The target is a MazG nucleotide pyrophosphohydrolase domain-containing protein.

Target sequence: MDDSAWATIAELNHWLTKDSELPPETQKILQILKITEEAGEVAEAVIGATGQNPRKGFSHSWADVEKELCDVIITSMVALTRLNPEAGAVFQRELRRVAERALGPS

Starting nanobody binder, numbered sequentially along the chain: EVQLVESGGGVVQPGGSLRLSCAASGFTFSIRQMAWYRQAAGIERELIASIFSFGWTEYVDSVKGRFTISRDNSENTMYLQMNSLRAEDTGLYYCARIHDIIDEADYWGQGTLVTVSS

Here is the predicted structure of the unmutated complex.
């Protein structure tokens, strides 16, 4: 059974692509590459939340960091869905693999 | 406060050229996708060119080969070089920043007018 989050991501992916004039291969590539832009937003938010830029000080909150982390997650889920319509299963299989390596029984 | 300020519009004859600039401030320009839209009288704004932070560019068919979008991240400035201008290119040209997720503009400049007239 599909996770409701993955079902929502599938709807969002459809909405994002339905009126695009870009070739499907280009849409896939660009969605993957956009993850780099989203990672930049996380960095900006963290720098702002910690005051590490003296000129800007505390320009962001930790709630802003949470929002930007969600944006990276959403963007990555959309990208994975463009690669494989069974993205939920792909993610769960990889999550189990990593968890078994890290948290497995002794 | 996000600000986008366009410049470089004017009156030009068909076949002529113009270069538009968009000065950006209030956000980290170097990591954002940017775009140019245009609006003819009585018509909704239309996307004509976009550029990603990593340099990838896309154009609508009506401007391909005639318009070139570019950016200078060190100057927080985006450009549109418009060549072989036609009467149908007349309109208000807007600089826009594209939303992180939903691929729509989330901030706009005030626009710069381009008039192509014989």
């Amino acid at each position: 059974m599909d996770d409701s989050a993955w079902a929502t991501i599938a709807e969002l992916n459809h909405w994002l692509t339905k009126d695009s004039e870009l070739p499907p291969e280009t849409q896939k590539i660009l969605q993957i590459l956009k993850i780099t832009e989203e990672a930049g937003e996380v960095a900006e938010a963290v720098i702002g939340a910690t005051g590490q830029n003296p000129r800007k000080g505390f320009s962001h909150s930790w709630a802003d960091v949470e929002k930007e982390l969600c944006d990276v997650i959403i963007t990555s889920m959309v990208a994975l869905t463009r690669l494989n319509p069974e993205a939920g299963a792909v993610f769960q299989r990889e999550l189990r693999r990593v968890a078994e390596r890290a948290l497995g029984p002794s | 406060e996000v600000q986008l300020v366009e410049s470089g519009g004017g009156v030009v004859q068909p076949g002529g050229s113009l270069r538009l600039s968009c000065a950006a401030s209030g956000f980290t320009f170097s990591i954002r996708q940017m775009a140019w839209y245009r609006q003819a009288a009585g018509i909704e704004r239309e996307l004509i060119a976009s550029i990603f932070s990593f340099g990838w560019t896309e154009y609508v068919d009506s401007v391909k080969g005639r318009f070139t979008i570019s950016r200078d991240n060190s100057e927080n400035t985006m450009y549109l070089q418009m060549n072989s201008l036609r009467a149908e290119d007349t309109g208000l040209y807007y600089c826009a920043r594209i939303h992180d997720i939903i691929d729509e503009a989330d901030y706009w400049g005030q626009g710069t007018l381009v008039t192509v007239s014989s």

All structures and outcomes described here are computational predictions, and none comes from an assay.

What does D100N do in the binder's CDR3? Asp100 makes a backbone hydrogen bond with target Lys34 and rests against Glu38, with its negative charge close to the target's acidic Glu38, Glu41, Glu68 and Asp71.

Result: The mutation is predicted to improve binding, and this variant becomes the baseline. Asn100 keeps the Lys34 bond and the Glu38 packing, and adds a hydrogen bond to Glu38. A neutral amide of similar shape probably fits the same space without the repulsion.

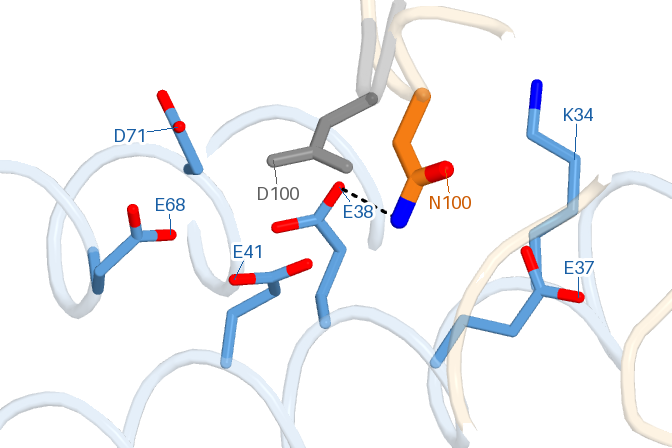
D100N, with the old side chain in gray, the new one in orange, and target Lys34, Glu37, Glu38, Glu41, Glu68 and Asp71 in blue. Dashes in these pictures mark polar contacts in a single prediction; some don't hold up in repeat predictions, and the text doesn't count them.

How does D103Y, in the same loop, fare? Binder Asp103 lies against target Leu16 and forms a salt bridge with Lys34.

Result: Predicted binding is reduced. Tyr103 finds no lasting contact, and although binder Gln33 gains a hydrogen bond to Lys34, that lysine loses its backbone bond with Asn100 and its packing with Phe52. The salt bridge may help organize this region.

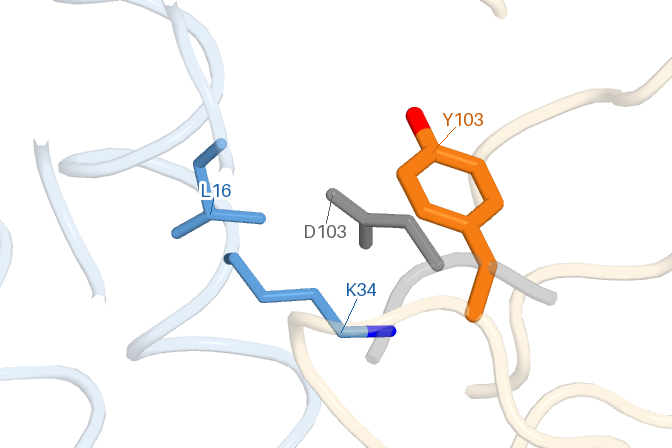
D103Y beside target Leu16 and Lys34.

What happens with T28K in CDR1? Binder Thr28 hydrogen-bonds to target Glu44 through both backbone and side chain.

Result: Predicted binding is essentially unchanged, so Thr28 stays. Lys28 leans on Glu44 without those bonds or a salt bridge, apparently an even trade.

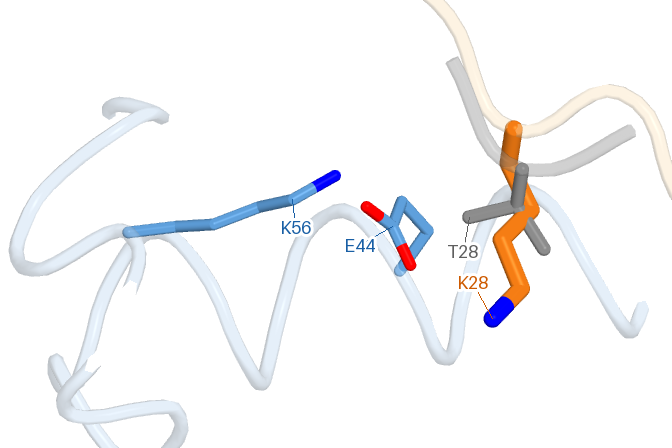
T28K with target Glu44 and Lys56.

Does adding a hydroxyl next door, with F27Y, matter? Binder Phe27 only grazes target Glu44.

Result: The mutation is predicted to be harmless but is not kept. Tyr27 has no persistent target contact, which suggests a peripheral position.

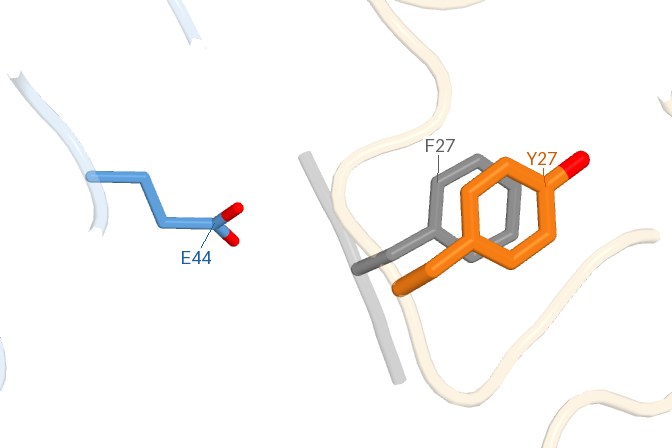
F27Y near target Glu44.

What follows from F52N in CDR2? The ring of binder Phe52 sits against target Leu30 and Lys34.

Result: The change is expected to reduce affinity. Asn52 merely brushes target Leu30, Leu33 and Glu37, while binder Phe54 gives up Leu30 and Glu37 and meets Thr36. A small polar group probably cannot replace the ring's broad nonpolar surface.

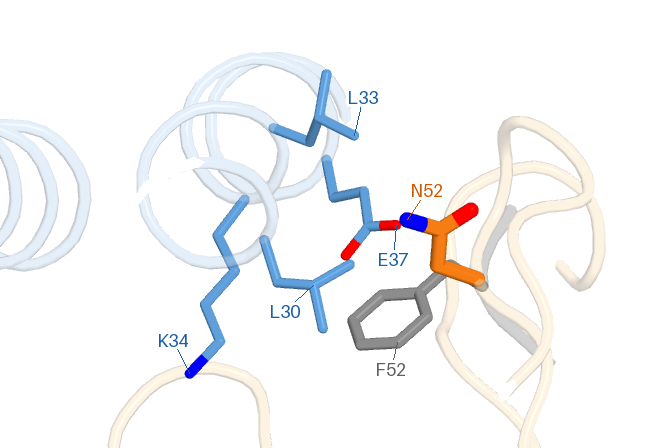
F52N among target Leu30, Leu33, Lys34 and Glu37.

What about F52M? Here a flexible nonpolar chain replaces the same ring over target Leu30 and Lys34.

Result: This is predicted to impair binding severely, and the binder cannot be placed reliably on the target. Together with asparagine, this suggests that the ring's shape matters, though no contacts are available to explain why methionine fares worse.

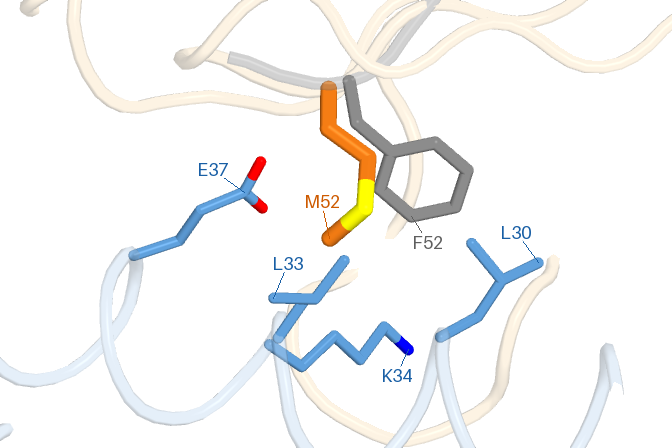
F52M with target Leu30, Leu33, Lys34 and Glu37.

How does I102F affect CDR3? Binder Ile102 rests on target Trp15.

Result: It is predicted to be harmful. Phe102 leaves Trp15 for target Leu12 and Leu16. Some contacts appear elsewhere, but binder Asn100 loses its Lys34 backbone bond and Glu38 packing, and Ile101 loses Asp71. The bulky ring seems to displace the loop.

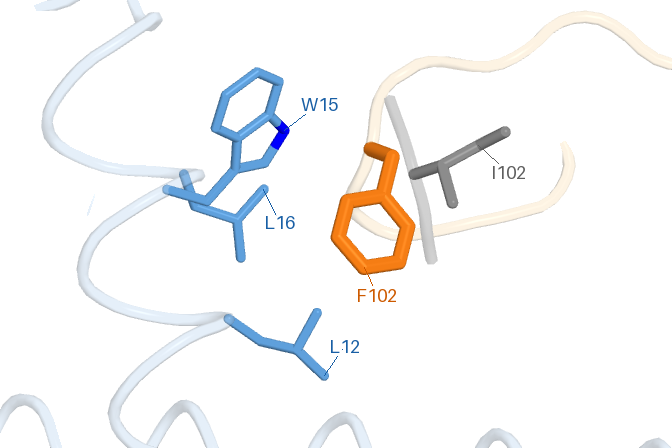
I102F alongside target Leu12, Trp15 and Leu16.

What does the extra methyl group of S53T do in CDR2? Binder Ser53 sits against target Glu37, making backbone and side-chain hydrogen bonds to it.

Result: Predicted binding is sharply reduced, and no dependable model of the complex emerges. Threonine retains a hydroxyl, so the likely difficulty is that its methyl crowds a closely fitted site.

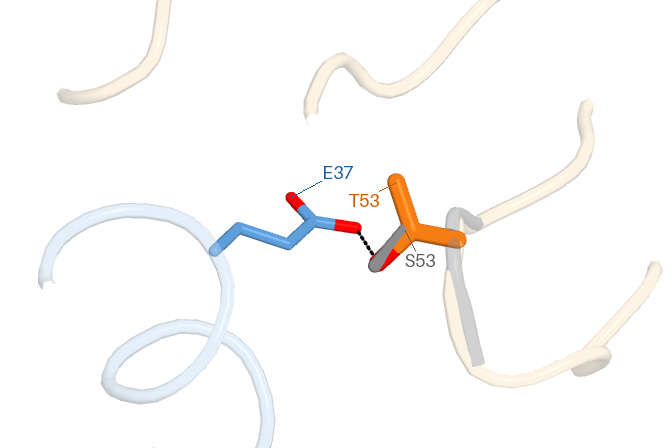
S53T next to target Glu37.

What is the effect of I101D in CDR3? Binder Ile101 nestles against target Asp71 and Ile74.

Result: The mutation is expected to reduce affinity greatly, and the bound arrangement becomes uncertain. Aspartate would plausibly remove nonpolar contact with Ile74 while setting a negative charge beside Asp71.

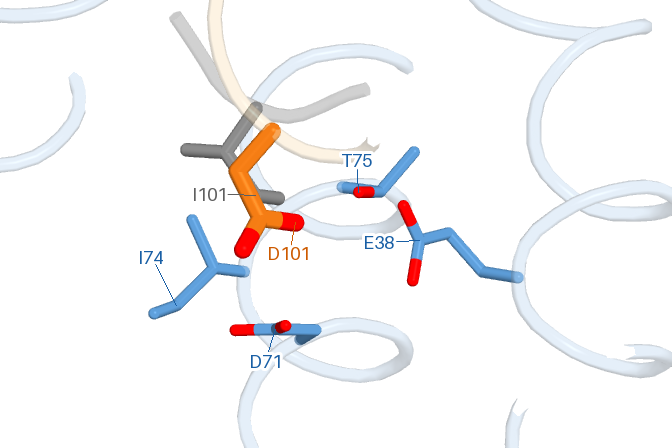
I101D laid onto the baseline's pose, with target Glu38, Asp71, Ile74 and Thr75.

How does I102M compare with the baseline? It replaces the binder's branched isoleucine on target Trp15 with an unbranched chain.

Result: Predicted binding is about the same, and isoleucine is retained. Met102 still touches Trp15, although binder Ile101 loses contact with target Ile74. Methionine's flexibility may let it settle where phenylalanine does not.

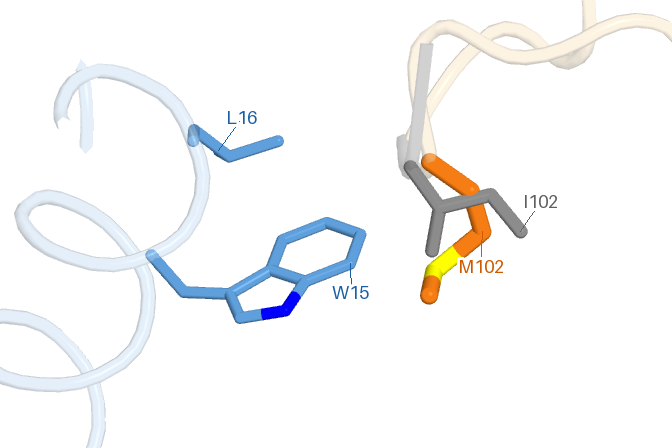
I102M with target Trp15 and Leu16.

What comes of W56F in CDR2? Binder Trp56 spreads across Thr26, Ile29 and Leu30 on a target helix.

Result: The swap is predicted to impair binding. Phe56 keeps Thr26 and Leu30 but no longer reaches Ile29, so the larger indole probably covers this mostly nonpolar patch more fully.

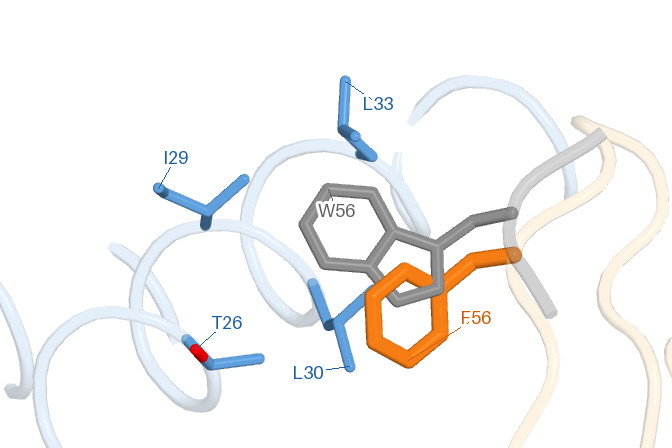
W56F against target Thr26, Ile29, Leu30 and Leu33.

Does Q33H in CDR1 make a difference? Binder Gln33 has only a glancing contact with target Glu37.

Result: Predicted binding is effectively unchanged, and the baseline stands. His33 meets Glu37 just as lightly, so neither residue appears to contribute much.

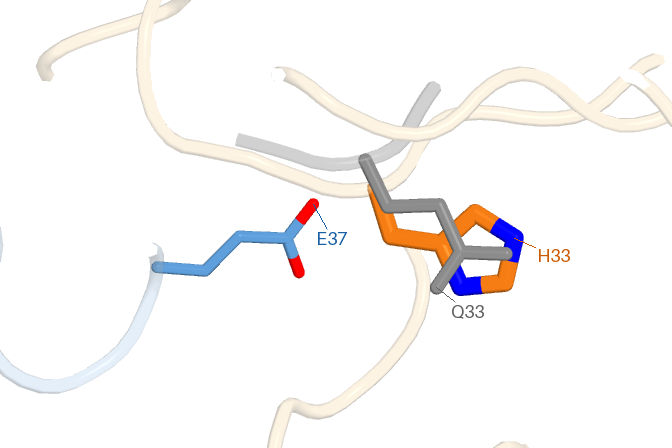
Q33H near target Glu37.

What does H99R do in CDR3? Binder His99 makes no sustained contact with the target.

Result: It is expected to enhance affinity and joins D100N in the baseline. Arg99 lies near target Lys67, a like charge, which does not explain the gain. Binder Asn100, however, trades its Glu38 packing for packing with Lys34 and a hydrogen bond to Glu37. That adjustment may help, as may a positive charge near a largely acidic surface.

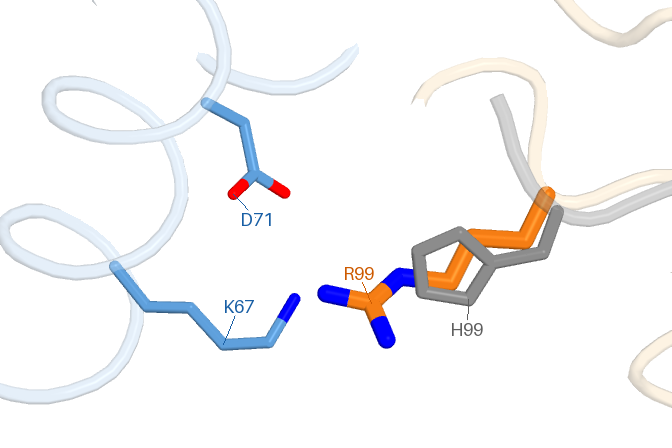
H99R with target Lys67 and Asp71.

How does E58I in CDR2 turn out? Binder Glu58 lies against Leu22, in a target loop.

Result: Predicted binding is improved, and the mutation is carried forward. Ile58 keeps Leu22 and also reaches target Leu30. A hydrocarbon side chain probably suits these leucines better than a carboxylate, which is costly to shield from water.

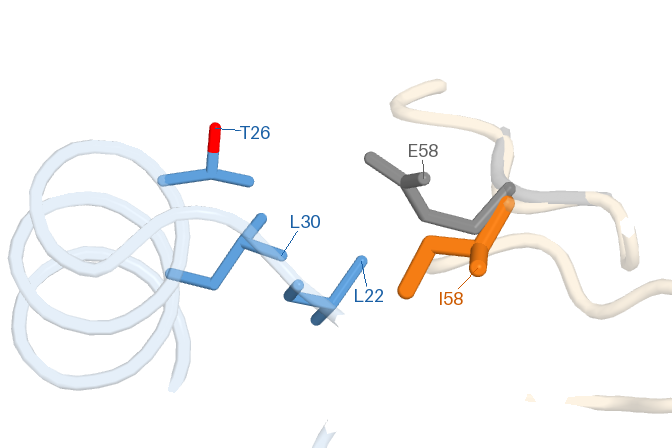
E58I beside target Leu22, Thr26 and Leu30.

What happens with I102V on this baseline? It shortens the binder side chain touching target Trp15 by one carbon.

Result: The change is predicted to be harmless, with no clear gain, so Ile102 remains. Val102 also contacts Trp15, suggesting that a modest nonpolar side chain is enough.

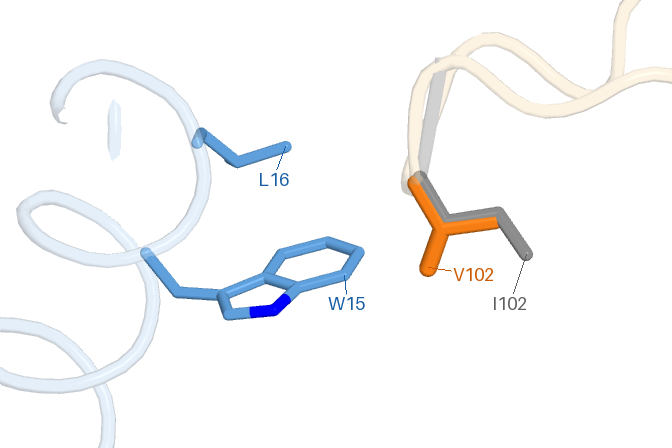
I102V next to target Trp15 and Leu16.

What does a positive charge do at position 101, in I101R? The binder's isoleucine there contacts target Asp71 and Ile74.

Result: The mutation is predicted to be very harmful. Arg101 touches Asp71 and forms a salt bridge with it, but loses Ile74. The charge pair apparently cannot make up for the lost nonpolar fit.

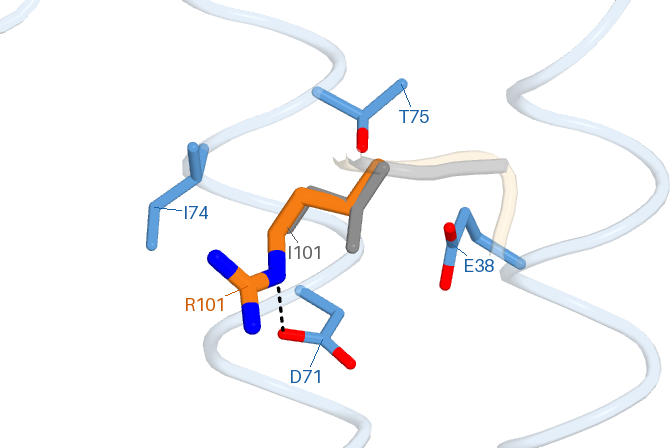
I101R among target Glu38, Asp71, Ile74 and Thr75.

And I101L? This moves the branch point of the binder side chain that lies against target Asp71 and Ile74.

Result: Predicted binding is roughly unchanged, and isoleucine stays. Leu101 keeps both contacts, consistent with a site that selects for size and aliphatic character more than exact branching.

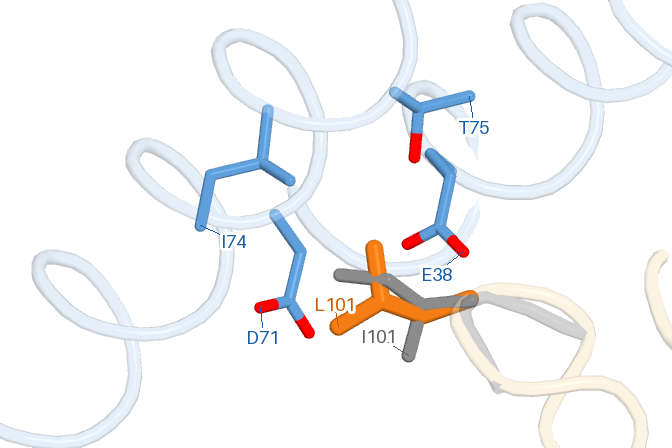
I101L with target Glu38, Asp71, Ile74 and Thr75.

How does I101Y fare? An aromatic ring replaces the binder's isoleucine at target Asp71 and Ile74.

Result: It is predicted to impair binding greatly. Tyr101 touches Ile74 and Thr75 but not Asp71. Binder Gln33 gains a hydrogen bond to target Lys34, while Asn100 loses its Lys34 packing and Glu37 bond, and Trp56 loses Thr26. The ring is probably too large to fit without shifting the binder.

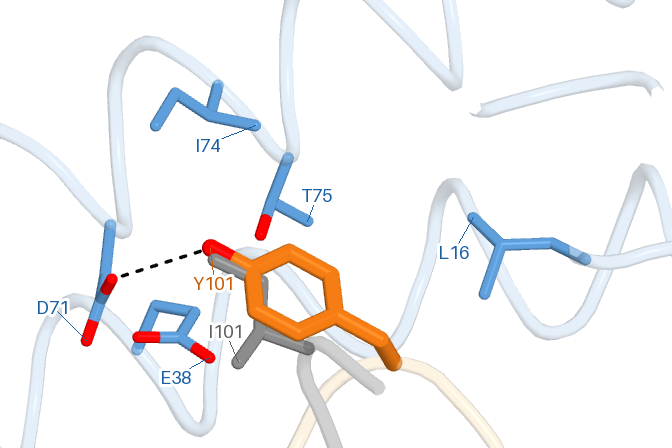
I101Y alongside target Leu16, Glu38, Asp71, Ile74 and Thr75.

The best design overall is E58I/H99R/D100N: EVQLVESGGGVVQPGGSLRLSCAASGFTFSIRQMAWYRQAAGIERELIASIFSFGWTIYVDSVKGRFTISRDNSENTMYLQMNSLRAEDTGLYYCARIRNIIDEADYWGQGTLVTVSS

Its predicted binding is greatly improved over the start, and its interface is modelled with moderate confidence. In this model, binder Arg99 also forms a salt bridge with target Asp71, which may offset the nearby Lys67.

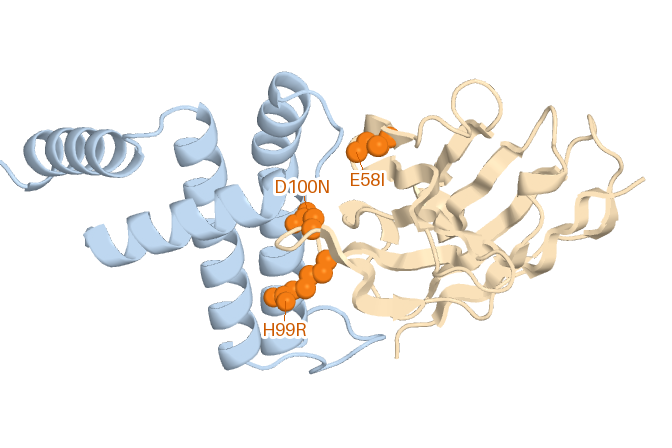
The whole complex, with the target in pale blue, the binder in pale orange and the E58I/H99R/D100N side chains as orange spheres.

Against this target, the predictions favor a CDR2 that covers the nonpolar surface around target Leu30, using aromatic Phe52 and Phe54, the large ring of Trp56 and aliphatic Ile58. Beside them, the small Ser53 hydrogen-bonds to target Glu37. In CDR3 they favor positive Arg99 and neutral Asn100 near the target's acidic residues, and negative Asp103 opposite target Lys34. Binder position 101 does best with isoleucine or leucine against target Ile74, while position 102 accepts isoleucine, valine or methionine on Trp15. CDR1 contacts target Glu41 and Glu44 and tolerates the mutations tried at 27, 28 and 33.

The predictions argue against replacing the binder's Phe52 with asparagine or methionine, shrinking Trp56, adding even a methyl to Ser53, or giving up the Asp103 salt bridge. They also disfavor an acid at 100, either charge at 101, and aromatic bulk at 101 or 102.